Engineer: This site on the small subunit of nitrite reductase [NAD(P)H] from Pseudomonadota mixes exposed hydrophobic side chains with polar loops and charged groups. How does a binder cover the greasy parts without stranding polar atoms away from water?

The target sequence is: MTAQLICKLNDIIPEGGVCALIEGKQVAVFRTKDDQLFAIDNFDPFSNASVLSRGLIGGTVIKTDLEDGSVKEQEVIYIASPIYKQRFDLATGQCLDDDSVKLDCYDVSLQGDQVMISLKDAIAA

The starting minibinder, 66 residues long, is: GDEDEFEEKAAQLIEEFQTKLLEEYGDKVIGPKNDDELIAQMMKVMPPEERPAAQELLNEFFRERQ

The two are predicted to dock like this:
Amino acid sequence: MTAQLICKLNDIIPEGGVCALIEGKQVAVFRTKDDQLFAIDNFDPFSNASVLSRGLIGGTVIKTDLEDGSVKEQEVIYIASPIYKQRFDLATGQCLDDDSVKLDCYDVSLQGDQVMISLKDAIAA
Amino acid sequence: GDEDEFEEKAAQLIEEFQTKLLEEYGDKVIGPKNDDELIAQMMKVMPPEERPAAQELLNEFFRERQ
């Protein structure tokens, strides 16, 4: 699978998203205020519609109790569905509001000002 | 309920017109930078007589979700 040029970085506003059609699949691509890029499925299984690119980017801290009694804190950047507001971890695709739901994530990078996406890591499909 | 029907109609409308824009215009990327731009693009592929009702529904949906 080959990385594809999708758009330029400035085609995606900071804190915003776009939808790309790649090999017949709708992929939501997000840009944070710090110019981090994330790519996930655009399909929202809770609303049964490909709308995640229209959601709101947010952040939260997840606390996990460890076996030694300490607490691990992780910052998570998520996308909240525009329909029913379920949140998906942009790095992993894991739904923060339902452990049984996980979206595919894709490799996204910059080459200069060009946003490149590869579907090579969609093994579960 | 009535609220679920409204949400599903809005979701289906958004998905339908995003798909049309991606396929009919041959662009790989559809990227309205905000909801007003998305709605405007959707109106372009909608029959004129349906535009006022769809505009009202989408305006209401995005106001409640913003």

Analyst: The structures and binding effects here may be plausible, but all are computed, not measured. Each trial is compared with the parent sequence, meaning the best design so far.

Engineer: Trial 1 makes two replacements in the binder, E8S in helix 1 and I30K in the following loop. What happens?

Analyst: The starting design has no reliable placement on the target, so the old contacts are unknown. Computed binding goes down, and both replacements are dropped. The variant cannot be placed either, leaving the cause open.

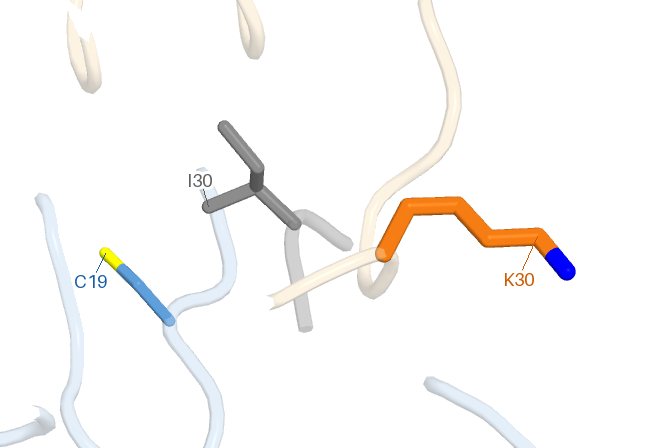
Binder I30K is shown near target C19, with the old side chain gray, the new one orange and the target blue. Dashes in these pictures mark polar contacts in a single prediction; the description keeps to bonds found in a majority of the models.

Engineer: Trial 2 adds a hydroxyl in helix 1 with F17Y. Does it matter?

Analyst: The partners of F17 are unknown. Predicted binding is about the same, so the parent sequence stays. Y17 makes no lasting contact with the target, which may explain the indifference.

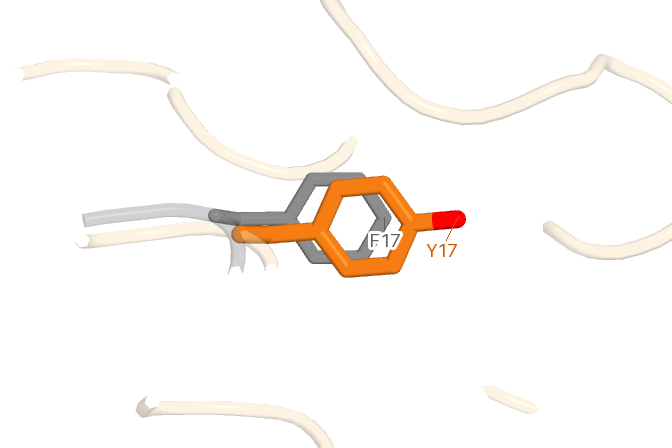
Binder F17Y is shown with no target residue close enough to draw.

Engineer: What about T19S, also in helix 1, in trial 3?

Analyst: T19 has no assignable contacts in this parent sequence. The replacement is expected to reduce affinity and is discarded. Serine lacks threonine's methyl group, but the docking is too uncertain to say why that matters.

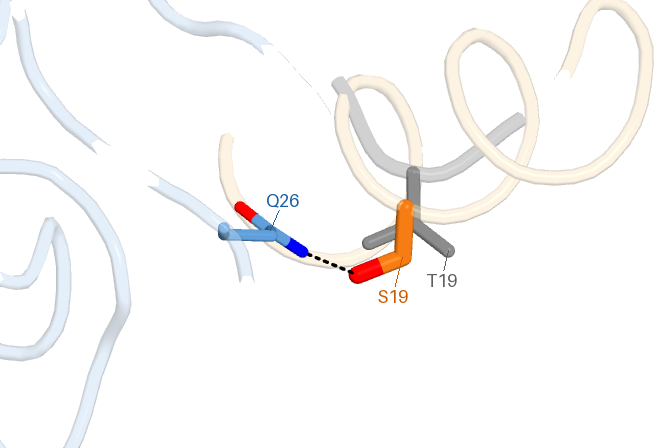
Binder T19S appears beside target Q26.

Engineer: Trial 4 trades a loop charge for a hydrophobic group with K28I. How does it fare?

Analyst: Again, the old contacts cannot be read. The modelled interaction gets weaker, so K28 stays. The variant has no dependable binding geometry to explain the loss.

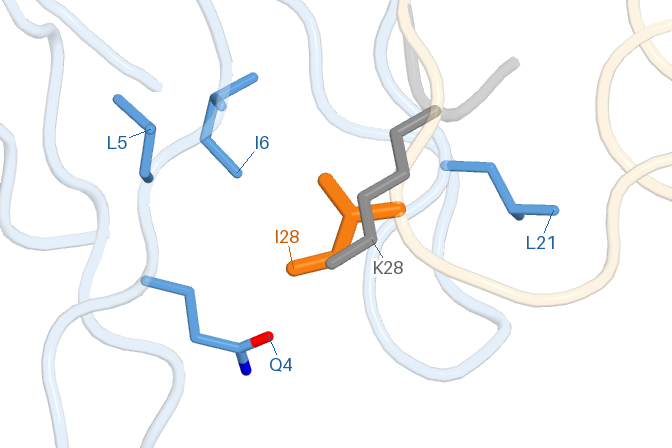
Binder K28I is shown with target Q4, L5, I6 and L21.

Engineer: Trial 5 pairs E15D in helix 1 with L38F in helix 2. What follows?

Analyst: Neither old residue has known partners. The pair is predicted to stabilize the complex and enters the parent sequence. The binder now has a defined placement: D15 rests against target A49 and hydrogen-bonds to target S50, including its backbone, while F38 lies against target R54. A shorter carboxylate may suit that loop, and an aromatic ring can stack with arginine, but this trial cannot divide the credit.

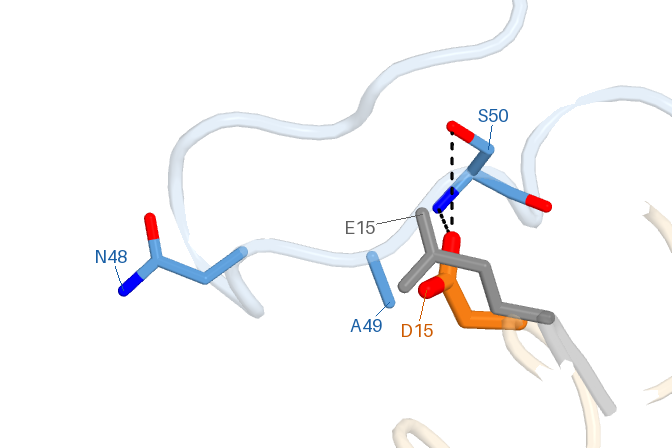
Binder E15D is shown with target N48, A49 and S50.

Engineer: And E7L, early in helix 1, in trial 6?

Analyst: E7 lies against target Y84. Computed binding goes up, and L7 is kept. Leucine touches the same tyrosine, probably offering the ring a better nonpolar partner without the cost of shielding a charge from water.

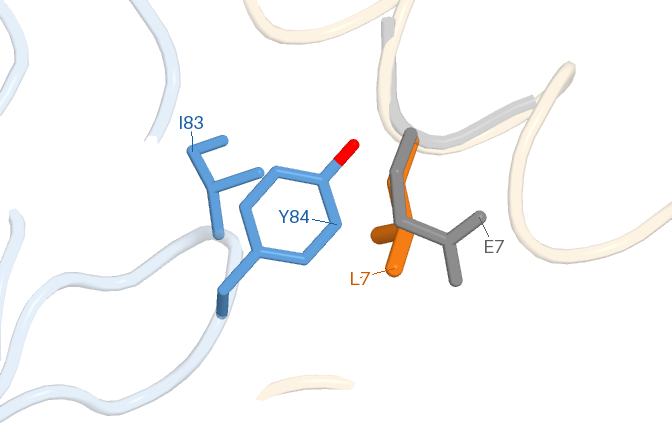
Binder E7L appears beside target I83 and Y84.

Engineer: Trial 7 makes helix 1 more hydrophobic with A11F and Q18L. What is the result?

Analyst: A11 sits against target I83, while Q18 grazes target C19, Q26, N42 and S50. The variant is predicted to bind far worse and is dropped. It loses its defined placement. Crowding by phenylalanine or loss of glutamine's polar amide could each be responsible.

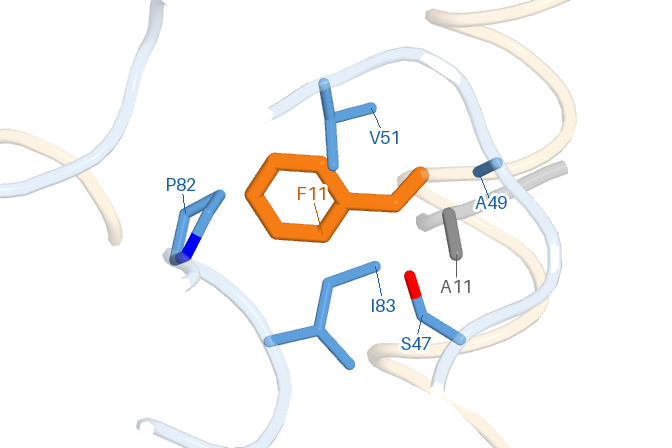
Binder A11F is shown among target S47, A49, V51, P82 and I83.

Engineer: Trial 8 combines I30V in the loop with the reversal F38L. What changes?

Analyst: I30 forms a backbone-to-backbone hydrogen bond with target C19, and F38 contacts target R54. Computed binding holds roughly level, so the parent sequence is unchanged. V30 and L38 preserve those contacts, and binder L7 also reaches target I83. Both replacements could be neutral, or their effects could cancel.

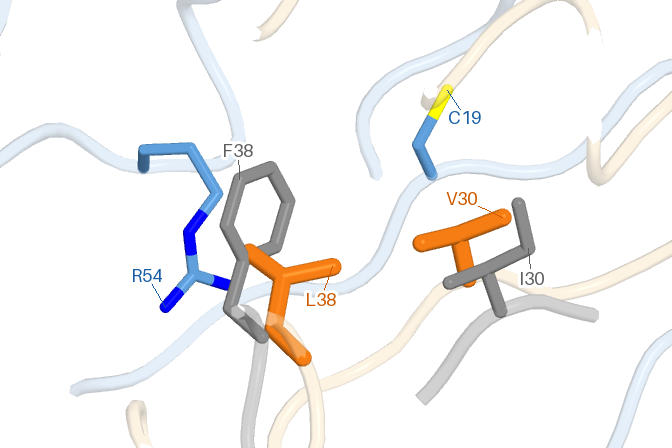
Binder I30V and F38L are shown with target C19 and R54.

Engineer: Trial 9 makes A11V alone. How does valine do?

Analyst: Alanine rests on target I83. Valine is predicted to destabilize the complex, so A11 remains. The binder no longer docks reliably, suggesting that a branched side chain fits poorly here. Valine also favors helices less than alanine does.

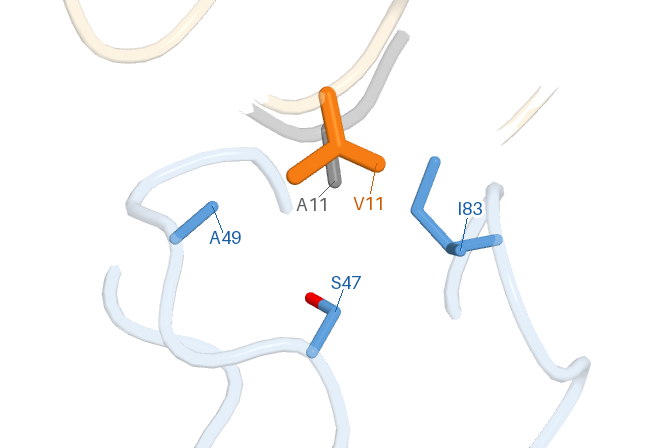
Binder A11V appears with target S47, A49 and I83.

Engineer: What does E24L, late in helix 1, do in trial 10?

Analyst: E24 has no persistent partner on the target. The replacement is expected to enhance affinity and is carried forward. L24 has no such partner either, and binder F62 loses its contact with target R54, so the contacts do not explain the gain.

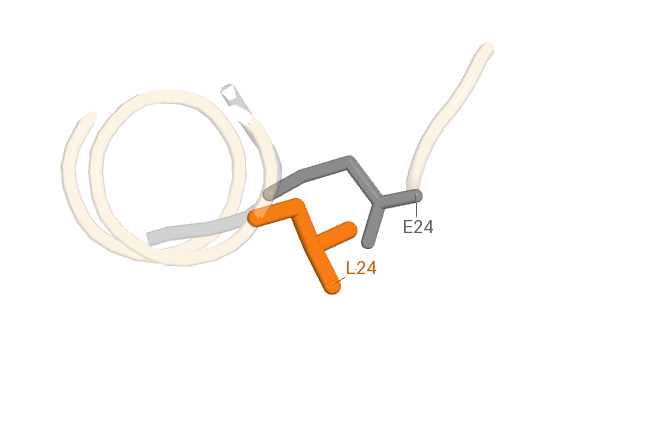
Binder E24L is shown with no target residue near enough to include.

Engineer: Trial 11 joins D15Y in helix 1 with K33M in the loop. What is predicted?

Analyst: D15 touches target A49 and hydrogen-bonds to the backbone of target S50, while K33 only brushes target I13. The modelled interaction gets much weaker, and neither is kept. No reliable placement survives. Exchanging a compact hydrogen-bond acceptor for a bulky ring is a plausible cause, though K33M may contribute.

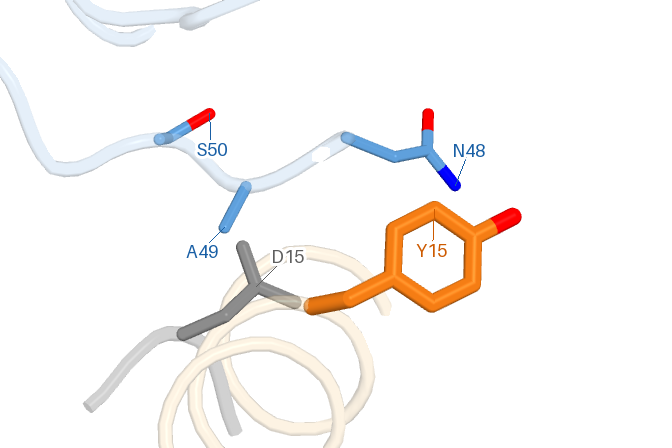
Binder D15Y is shown beside target N48, A49 and S50.

Engineer: Trial 12 makes F38L by itself. What does that show?

Analyst: F38 leans on target R54 from helix 2. Computed binding goes down, so phenylalanine stays. L38 still touches that arginine, and binder D35 gains a salt bridge to it, but binder V29 and P32 lose their contacts with target I6 and R54, respectively. The ring may help seat the neighboring binder loop.

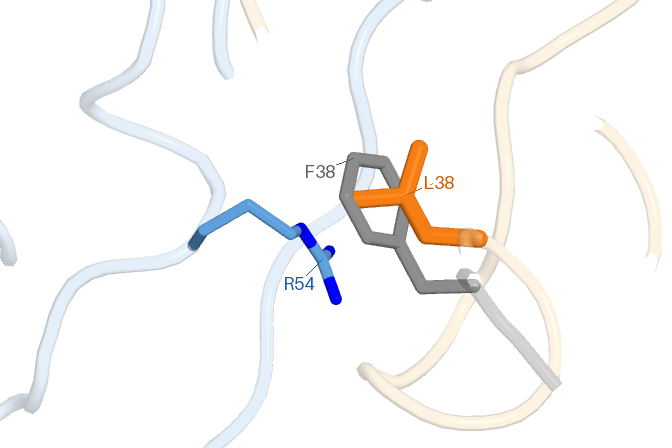
Binder F38L appears next to target R54.

Engineer: Trial 13 removes a loop charge with D27V. Any effect?

Analyst: D27 does not consistently touch the target. The variant is predicted to bind better and becomes the parent sequence. V27 makes no steady contact either, so a cause such as altered loop shape is only a guess.

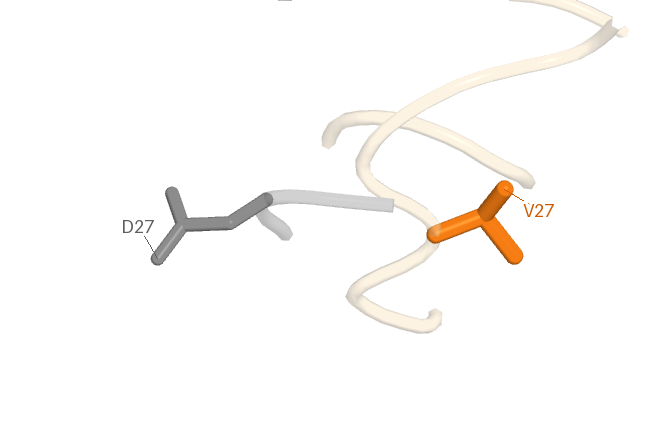
Binder D27V is shown with the old binder laid onto the new pose and no target residue close enough to draw.

Engineer: Trial 14 brings G31A in the loop and F61L in helix 3. How do they fare?

Analyst: G31 skims target D11 and V18, and F61 lies against target P82 and I83. The modelled interaction gets stronger, and both are retained. A31 now nestles against target V18, binder V29 gains contact with target A20, and L61 keeps only target I83. The added methyl may improve loop packing, but neither replacement is tested alone.

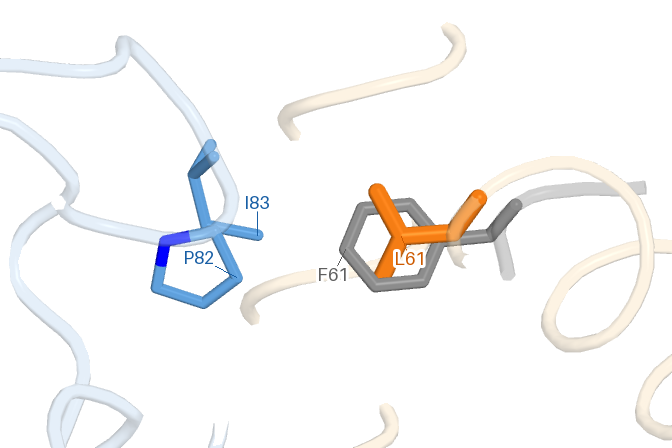
Binder F61L is shown with target P82 and I83.

Engineer: What about I14K in helix 1, in trial 15?

Analyst: I14 presses against target V51. Lysine is expected to reduce affinity sharply and is rejected. The docking becomes uncertain, probably because a charge takes the place of a hydrophobic contact within the interface.

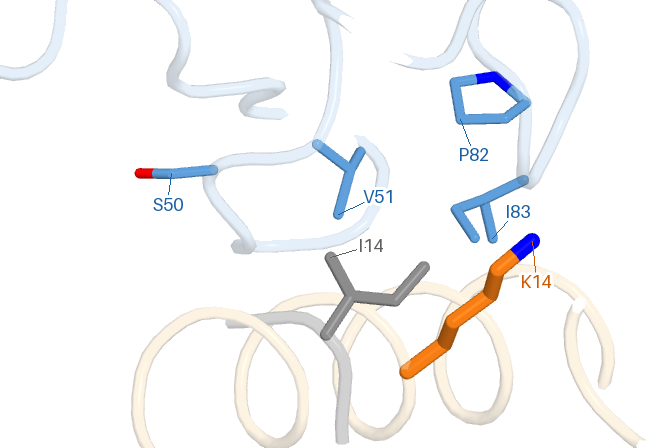
Binder I14K, laid onto the earlier design's pose, appears with target S50, V51, P82 and I83.

Engineer: Trial 16 adds a charge to helix 3 with A53E. What comes of it?

Analyst: A53 has no regular contact with the target. Expected affinity is essentially unchanged, and the parent sequence keeps alanine. E53 also finds no partner, so its charge presumably stays in water.

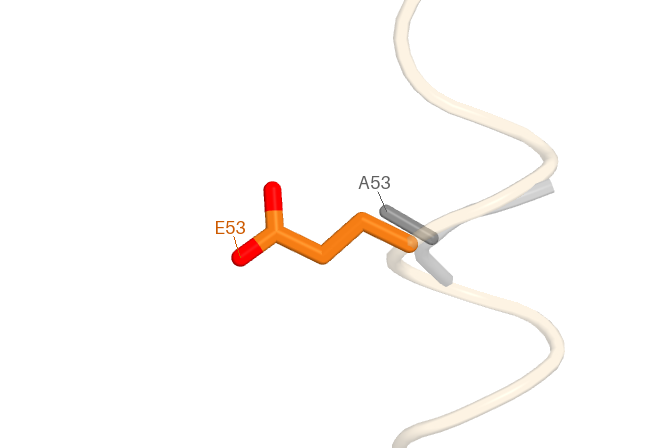
Binder A53E is shown with no target residue within drawing distance.

Engineer: Trial 17 is A11I. How does isoleucine compare?

Analyst: The alanine's partner is still target I83. Computed binding goes down steeply, and A11 stays. I11 touches target S47, A49 and I83, but binder Q18 loses its packing against target C19, and binder R65 comes near the likewise positive target R54. Extra bulk probably shifts the helix, which also fits the valine and phenylalanine variants. Touching more of the target need not mean fitting it better.

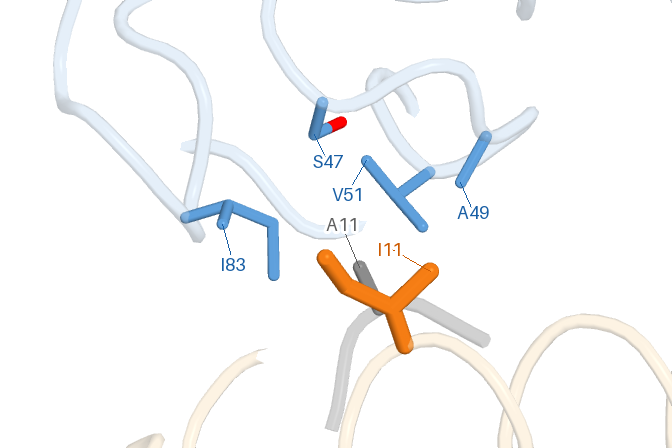
Binder A11I is shown among target S47, A49, V51 and I83.

Engineer: Trial 18 combines G1S at the N-terminus with I30V. What happens?

Analyst: G1 has no steady partner, and I30 makes its backbone hydrogen bond with target C19. Together the replacements are predicted to stabilize the complex, and both are adopted. S1 remains free and V30 keeps the bond, so the contacts offer no explanation. A helpful valine could have offset F38L in trial 8, but I30V is never isolated.

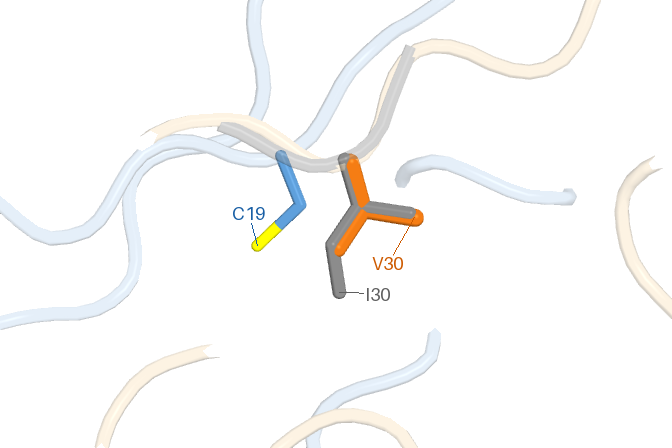
Binder I30V appears beside target C19.

Engineer: Trial 19 puts L22P into helix 1. What is the outcome?

Analyst: L22 lies against target L21 and Q26. The variant is predicted to bind worse, so leucine stays. P22 retains only target L21. Binder T19 trades its hydrogen bond to target Q26 for packing against target L21 and Q26, and binder K28 gains a hydrogen bond to target Q4. Meanwhile binder V30 loses its backbone bond to target C19, and binder P32 leaves target R54. Proline, lacking a backbone NH, likely distorts the helix and displaces the following loop.

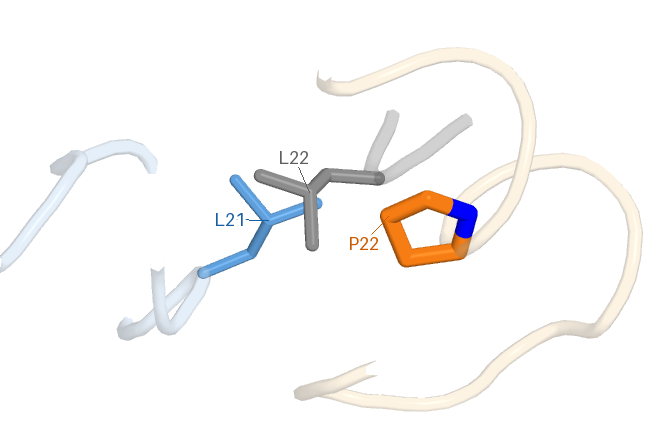
Binder L22P is shown near target L21, with the old binder laid onto the new pose.

Engineer: Which design is best overall?

Analyst: The one from trial 18, carrying G1S, E7L, E15D, E24L, D27V, I30V, G31A, L38F and F61L. It is predicted to bind far better than the start, with a confidently modelled interface.

Its sequence is: SDEDEFLEKAAQLIDEFQTKLLELYGVKVVAPKNDDEFIAQMMKVMPPEERPAAQELLNELFRERQ

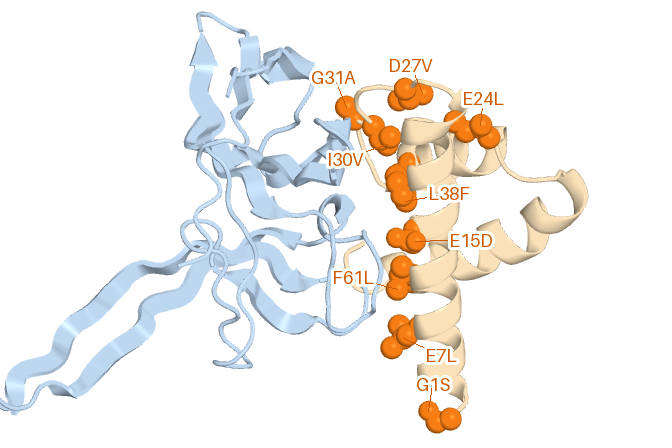
The whole final complex shows the target in pale blue, the binder in pale orange and the side chains that differ from the start as orange spheres.

Engineer: So what does this target want from a binder?

Analyst: The predictions favor a helix 1 with well-fitted hydrophobic side chains: L7 against target I83 and Y84, a small A11 against target I83, I14 against target V51, and L22 against target L21 and Q26. Polar groups lie between them. D15 and Q18 hydrogen-bond to the backbone of target S50, Q18 and T19 to target Q26, and Q12 to the backbone of target N48.

The binder's loop pairs with a target strand through the backbones of K28 and V30, while its compact, nonpolar V29 and A31 cover target V18. At binder position 38, an aromatic ring is favored over leucine against target R54. Binder L61 adds packing against target I83, and binder E64 forms a salt bridge with target K85, though no trial tests that bridge.

The predictions argue against bulk at binder position 11, lysine at 14 and proline at 22. They also favor keeping D15 and Q18, with less certainty because those positions change only in paired replacements.